An isoleucine on a helix of the target, a histidine phosphatase family protein from Pseudoalteromonas, gathers two valines and a phenylalanine of a 67-residue minibinder around it. Both the complexes described here and the binding outcomes drawn from them are computed, not measured.

Target sequence: MMMEILYVRHGETSYSRKNLFMGRKNLPILMQKKDEFLATIKAVINFSPEIVICSPLLRAKQSLEVLNVDIKPVFTSLLLERDFGNYESMPKTPYNRQSLEKDPSVESLESIHLRVKKFIYLLQKKPSPTLVVGHSGFYKILKTYALNKDSVKNEILPAGFSKLAF

Starting binder: VSDETADRMIRLLARLRERAGAPPEESALGQLRSRRAFRREAAREVAPLVDVMTDGDVREFVAILDA

Folding the sequences together gives this model.
């Protein structure tokens, strides 16, 4: 049976506007920009989730609150943003994007692939429509495992969404 | 979207607001269960018309759920 999720990227933070790496820094969303979620609220209504899984980082929790879904969420560290180590708070320049892959303080691509595979395994144990609230770094790896690649968004804007099948 | 379809959304939201104001259960547990049931039913009822919801309709819907 095909497993479907609606993946929501947390709302905009102060670092989004500055184009800085967030990583594990526990930043809040910009509450004055809640209207960025209006299209995603419609998508959640249409999707009719039965399960909610959310990253434990504050920005994900706050985004879930804005979505106003009446389902008790399950929080998991599997959904944490990529740990950017020493690159936290640094500008997302082409140079920094290349150099961070060589920094041992940064979570390796292998590590995030393993977390993604574990997450997909957990999803498949209970194949119910699942709302997932998470981060762009995790999404970039998660989407590579999707069965519906032709319709999966390459990027999700803050407060945006993508539907994935596994 | 047709004027008729837009009017259906407006009337649906009006009915939902009226239902949100119905007398609550007397017990705290009954009140919690009633609000959870209402919120789930409201989402299910709006879903067929979700494509015609304006930004204002979405804000009104959220306000109804928070009422």
């Amino acid at each position: 049976m095909m497993m479907e999720i609606l993946y929501v990227r947390h709302g905009e933070t102060s670092y989004s506007r500055k184009n800085l790496f967030m990583g594990r820094k526990n930043l809040p969303i910009l509450m004055q920009k809640k209207d960025e979620f209006l299209a995603t609220i419609k998508a959640v209504i249409n999707f009719s989730p039965e399960i909610v899984i959310c990253s434990p980082l504050l920005r994900a929790k706050q985004s879930l609150e804005v979505l106003n879904v009446d389902i008790k969420p399950v929080f998991t560290s599997l959904l944490l943003e990529r740990d950017f180590g020493n690159y936290e708070s640094m500008p997302k320049t082409p140079y920094n994007r290349q150099s961070l892959e060589k920094d041992p303080s940064v979570e390796s691509l292998e590590s995030i692939h393993l977390r993604v595979k574990k997450f997909i395994y957990l999803l498949q144990k209970k194949p119910s429509p699942t709302l997932v609230v998470g981060h762009s770094g995790f999404y970039k790896i998660l989407k590579t495992y999707a069965l519906n690649k032709d319709s999966v968004k390459n990027e999700i804007l803050p407060a945006g969404f993508s539907k994935l099948a596994f | 979207v047709s004027d008729e379809t837009a009017d259906r959304m407006i009337r649906l939201l009006a009915r939902l607001r009226e239902r949100a104001g119905a007398p609550p259960e007397e017990s705290a547990l009954g009140q919690l269960r009633s609000r959870r049931a209402f919120r789930r039913e409201a989402a299910r009822e709006v879903a067929p018309l979700v494509d015609v919801m304006t930004d204002g309709d979405v804000r009104e819907f959220v306000a109804i759920l928070d009422a």

That isoleucine, Ile45, forms a nonpolar patch with the target's Leu38 and Ile41, alongside Lys42. The binder covers it with its second and third helices and the loop between them. Polar links complete the interface: binder Arg59 pairs with target Asp35, binder Arg40 pairs with target Asp70, and binder Arg39 and Asp66 hydrogen-bond to target Asn68. All edits are to the binder.

## Arginine at 47

The first mutant changes alanine 47 to arginine, in the second helix, and predicted affinity increases. Alanine only grazes target Ile45, whereas arginine lies against Ile45, Asn46 and Ser48 and hydrogen-bonds to the Asn46 backbone. Its long stem and polar tip seem to suit this spot, where the nonpolar patch gives way to polar residues. The edit is carried forward.

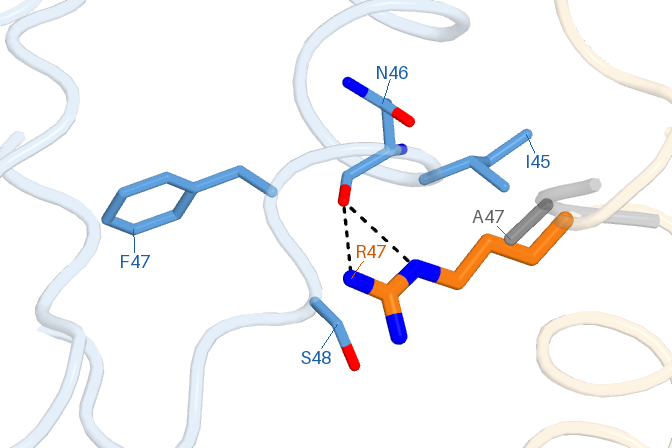
Alanine 47 (gray) to arginine (orange), with target Ile45, Asn46, Phe47 and Ser48 in blue. In every panel, a dashed line is a polar contact in that particular model; a bond that most other predictions lack is treated as absent in the text.

## Alanine at 39

Changing arginine 39 to alanine, also in the second helix, is predicted to weaken binding. Alanine touches target Asp70 but cannot keep the hydrogen bond to target Asn68, and binder Arg40 loses its salt bridge. Either loss could contribute, and a new hydrogen bond from binder Arg47 to target Ser48 does not compensate. Arg39 stays.

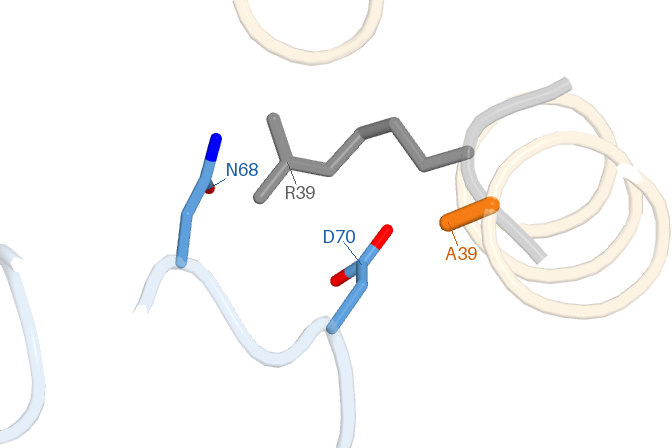
Arginine 39 to alanine, with target Asn68 and Asp70.

## Leucine at 66

With the edit of aspartate 66 to leucine, in the third helix, the modelled interaction gets much weaker. The carboxylate accepts a hydrogen bond from target Asn68, while leucine has no polar group to offer and scarcely reaches that residue. Other contacts shift too, but the missing bond is the likeliest cause. The edit is dropped.

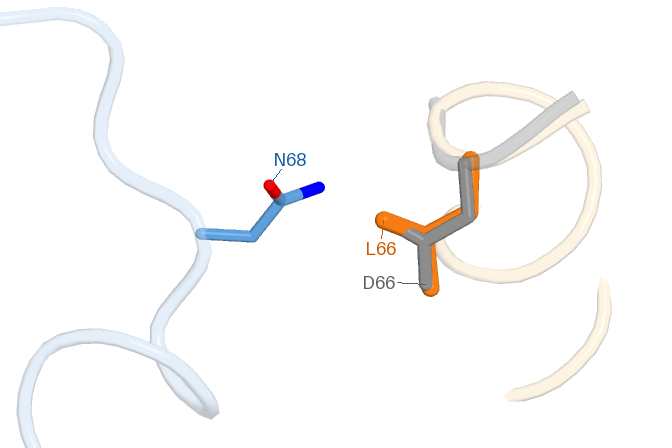
Aspartate 66 to leucine, with target Asn68.

## Tyrosine at 39

The mutant taking arginine 39 to tyrosine is expected to be a weaker binder than the best design so far. The ring rests on target Val69 and Asp70, but the hydrogen bond to Asn68 disappears, as does the salt bridge made by binder Arg40. Alanine incurs the same losses, which suggests that bulk cannot replace arginine's polar tip. Arginine is retained.

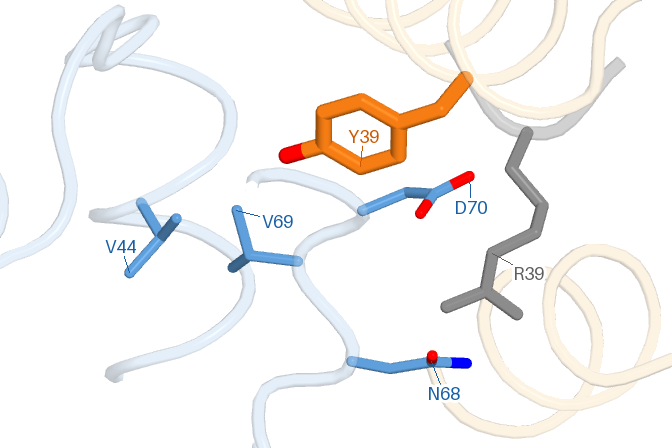
Arginine 39 to tyrosine, with target Val44, Asn68, Val69 and Asp70.

## Glutamate at 3

Editing aspartate 3 to glutamate leaves predicted affinity about the same. Neither side chain makes lasting contact with the target from this place in the first helix, and the charge is conserved. The edit is not kept.

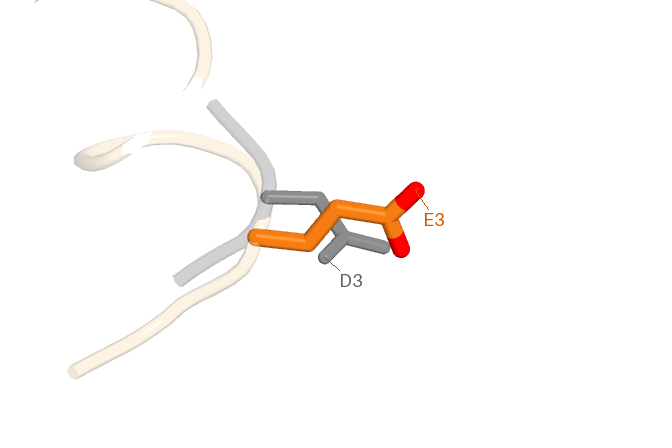
Aspartate 3 to glutamate, with no target residue near enough to draw.

## Tyrosine at 62

Predicted affinity decreases sharply on changing valine 62 to tyrosine, in the third helix. Valine only brushes target Ile41 and Asn68; tyrosine presses on both and hydrogen-bonds to the backbone of target Leu67. Meanwhile, binder Leu65 loses its contact with Asn68. The large ring may crowd this corner, though the contacts do not readily explain so steep a fall. Valine remains.

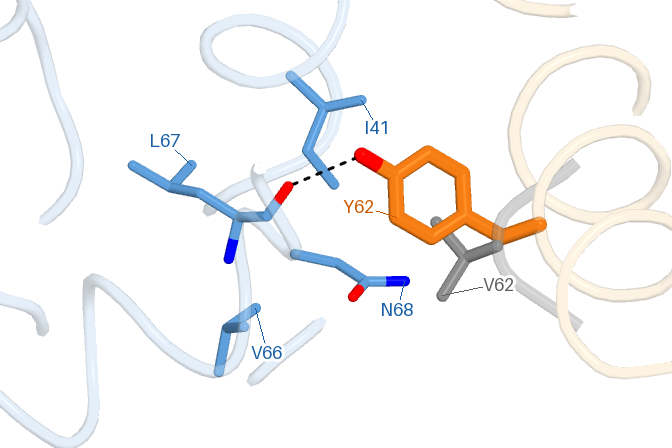
Valine 62 to tyrosine, with target Ile41, Val66, Leu67 and Asn68.

## Tyrosine at 40

The edit of arginine 40 to tyrosine, in the second helix, leaves the modelled interaction about as strong as before. Arginine forms a salt bridge with target Asp70, while tyrosine finds no steady partner. That bridge therefore appears dispensable, which points to the Asn68 hydrogen bond as the more important loss in the position 39 mutants. The best design so far is unchanged.

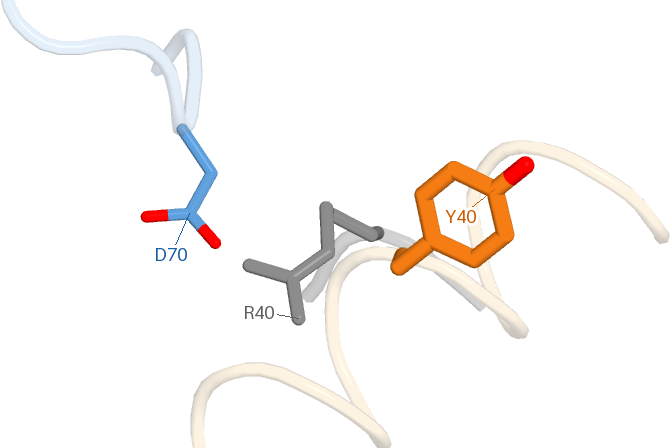
Arginine 40 to tyrosine, with target Asp70.

## Aspartate at 53

Changing methionine 53 to aspartate, in the loop between the second and third helices, is predicted to weaken binding greatly. Methionine lies along target Lys42, with a backbone hydrogen bond joining the two residues. An acid might seem a natural partner for lysine, yet this mutant cannot be placed reliably on the target. Its contacts are thus unknown, although the loop may need a nonpolar side chain against the lysine's stem. Met53 is kept.

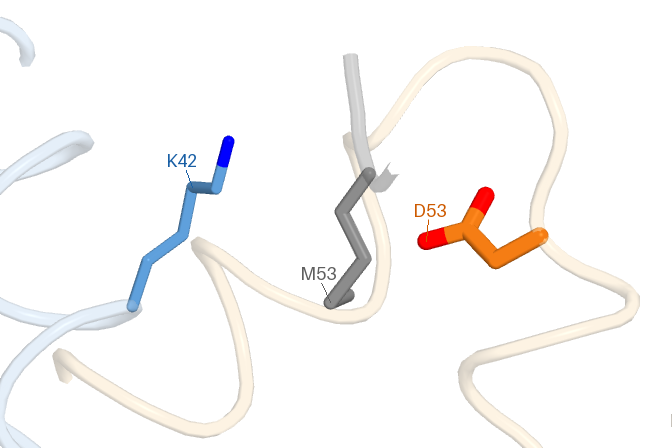
Methionine 53 to aspartate, with the mutant laid onto the earlier pose beside target Lys42.

## Histidine at 39

The modelled interaction gets weaker with the edit of arginine 39 to histidine. Like alanine and tyrosine, histidine touches target Asp70 and misses the hydrogen bond to Asn68. This time no other contact changes, strengthening the inference that the position needs arginine's long reach as a donor, and perhaps its charge. The edit is set aside.

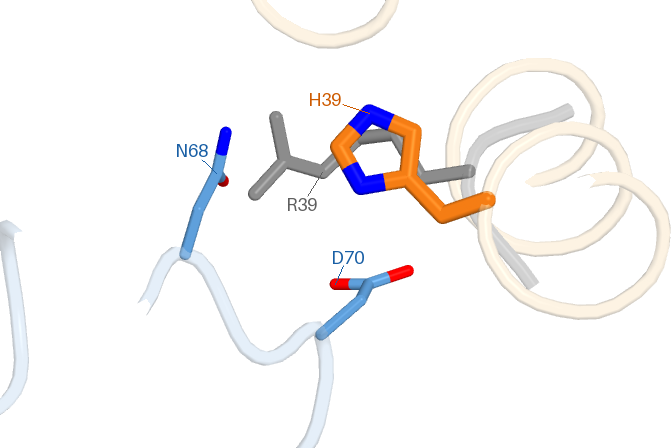
Arginine 39 to histidine, with target Asn68 and Asp70.

## Threonine at 55

A much weaker binder is expected from changing aspartate 55 to threonine. Both side chains sit against target Leu38, and binder Val62 even gains contact with target Ile41, so the contacts do not explain the result. Aspartate often stabilizes the beginning of a helix and may do so here in the third. It stays in place.

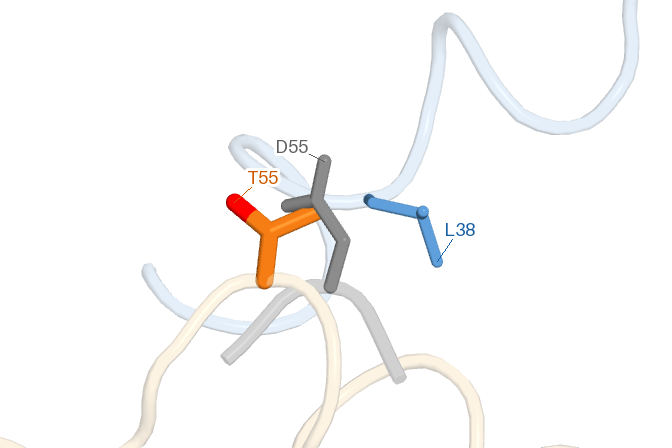
Aspartate 55 to threonine, with target Leu38.

## Alanine at 59

On changing arginine 59 to alanine, in the third helix, predicted affinity decreases steeply. Arginine lies across target Leu38 and forms a salt bridge with target Asp35; alanine loses the bridge and hardly meets the leucine. Charge and packing may both matter, since the edit removes them together. Arg59 is retained.

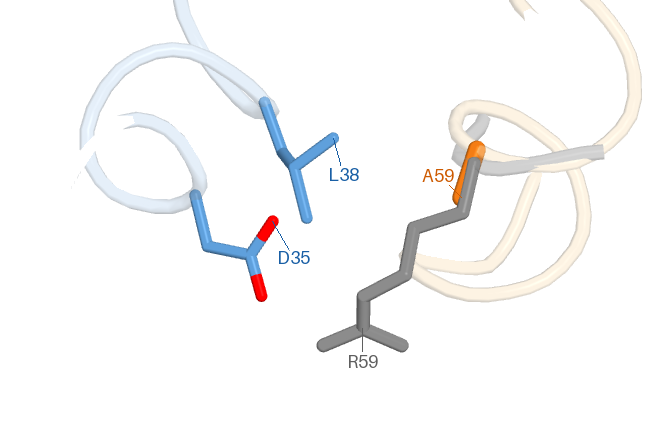
Arginine 59 to alanine, with target Asp35 and Leu38.

## Valine at 22

Editing alanine 22 to valine, in the loop after the first helix, is predicted to strengthen binding. Neither residue has a steady contact with the target. Elsewhere, binder Arg36 gains a salt bridge to target Asp70, and binder Arg59 and Val62 settle against target Asp35 and Ile41 respectively, while binder Val50 and Met53 lose packing against target Lys42. The effect is presumably indirect, perhaps a small adjustment of the helices. This mutant, which also carries Arg47, becomes the best design so far.

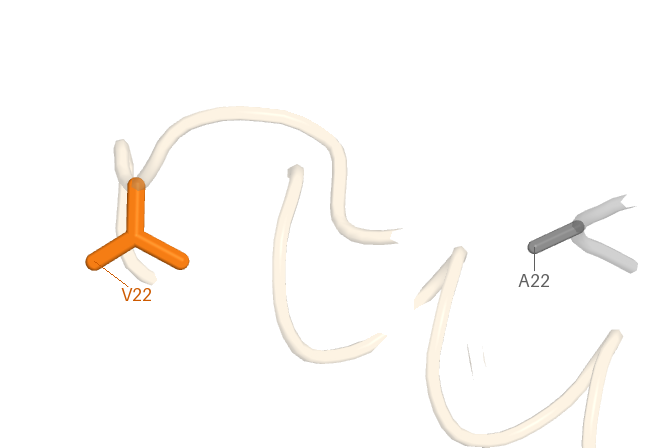
Alanine 22 to valine, with the old binder laid onto the new pose and no target residue near enough to draw.

## Valine at 6

Predicted affinity holds roughly steady after the edit of alanine 6 to valine, in the first helix. Neither residue engages the target. The salt bridge from binder Arg36 to target Asp70 disappears without evident cost, so it is unlikely by itself to explain the benefit of Val22. The edit is not carried forward.

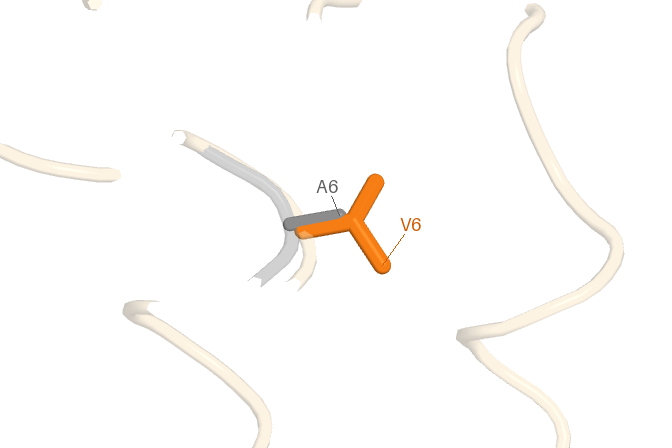
Alanine 6 to valine, with no target residue close enough to show.

## Phenylalanine at 47

The mutant changing arginine 47 to phenylalanine is expected to be a far weaker binder. Arginine lies against target Ile45, Asn46 and Ser48, but the mutant adopts a different pose, with its ring among target Ile53, Thr76, Leu78, Phe119, Leu122 and Leu123 and a backbone hydrogen bond to Thr76. The ring may suit the polar rim of the original site poorly and favor another greasy surface. Arg47 stays.

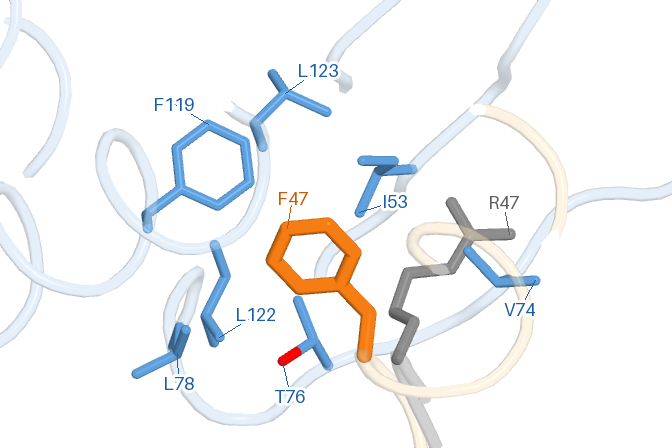
Arginine 47 to phenylalanine, with the old binder laid onto the new pose near target Ile53, Val74, Thr76, Leu78, Phe119, Leu122 and Leu123.

## Proline at 43

The modelled interaction gets far weaker on changing alanine 43 to proline. Alanine only skims target Ile45, and the mutant has no trustworthy pose from which to read contacts. Proline lacks the backbone amide hydrogen that a helix relies on, so it probably distorts the second helix. The edit is dropped.

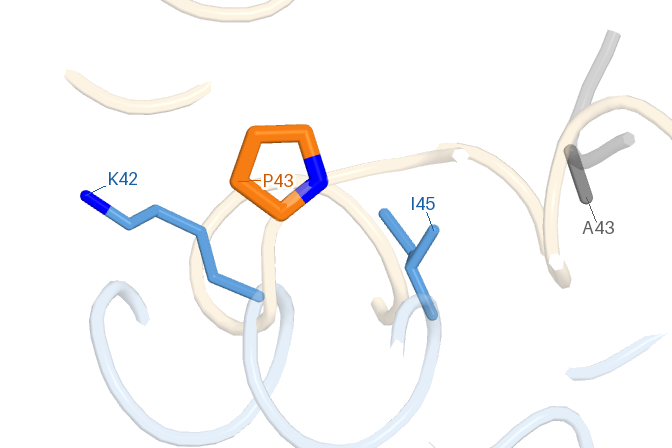
Alanine 43 to proline, with the mutant laid onto the earlier pose beside target Lys42 and Ile45.

## Leucine at 10

Changing isoleucine 10 to leucine is predicted to leave binding essentially unchanged. These similar nonpolar side chains sit in the first helix, and neither makes sustained contact with the target. Ile10 remains.

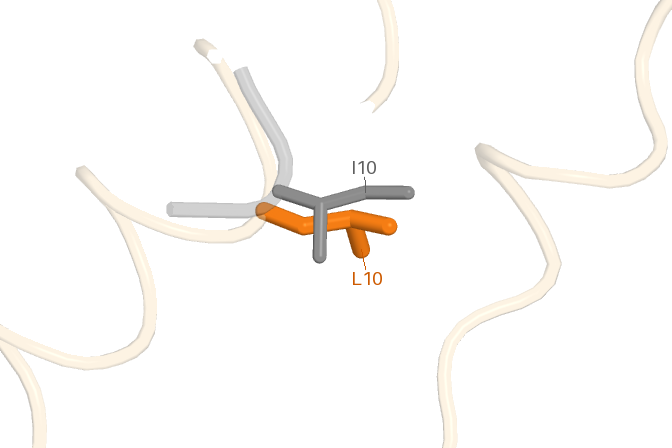
Isoleucine 10 to leucine, with no target residue within drawing distance.

## What the target wants

The best design overall combines alanine 47 to arginine with alanine 22 to valine. It is expected to be a much stronger binder than the starting design, and its interface is modelled with confidence.

Final binder: VSDETADRMIRLLARLRERAGVPPEESALGQLRSRRAFRREAAREVRPLVDVMTDGDVREFVAILDA

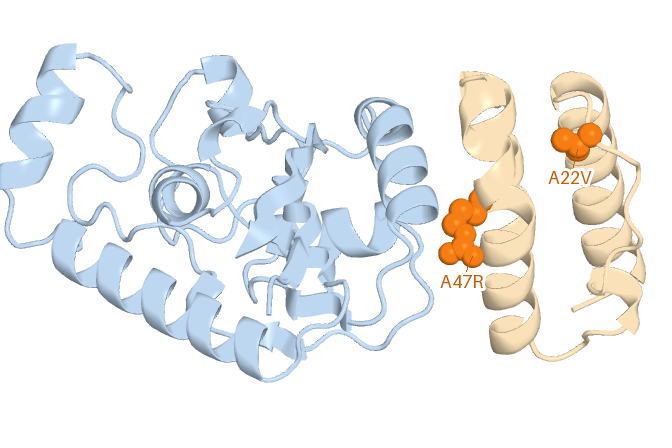
The final complex, with the target pale blue, the binder pale orange and the edited side chains, Val22 and Arg47, as orange spheres.

The predictions favor a nonpolar center bordered by specific polar partners. In the final model, binder Val46, Val50 and Phe61 cover target Ile45, and binder Val58 and Val62 meet target Ile41, though of these only position 62 is tested. Around them, the favored binder residues are arginine at 47 for the rim at target Asn46 and Ser48, arginine at 59 for target Asp35 and Leu38, and arginine at 39 with aspartate at 66 for target Asn68. Binder Met53, Asp55 and Val22 are also preferred to the alternatives tried, for less certain reasons.

Salt bridges from binder Arg36 and Arg40 to target Asp70 appear to matter little, as do conservative edits in the first helix. The predictions argue against removing the partners of target Asn68 or Asp35, and against giving the binder an aromatic ring at 47 or 62, an acid at 53 or a proline within its second helix.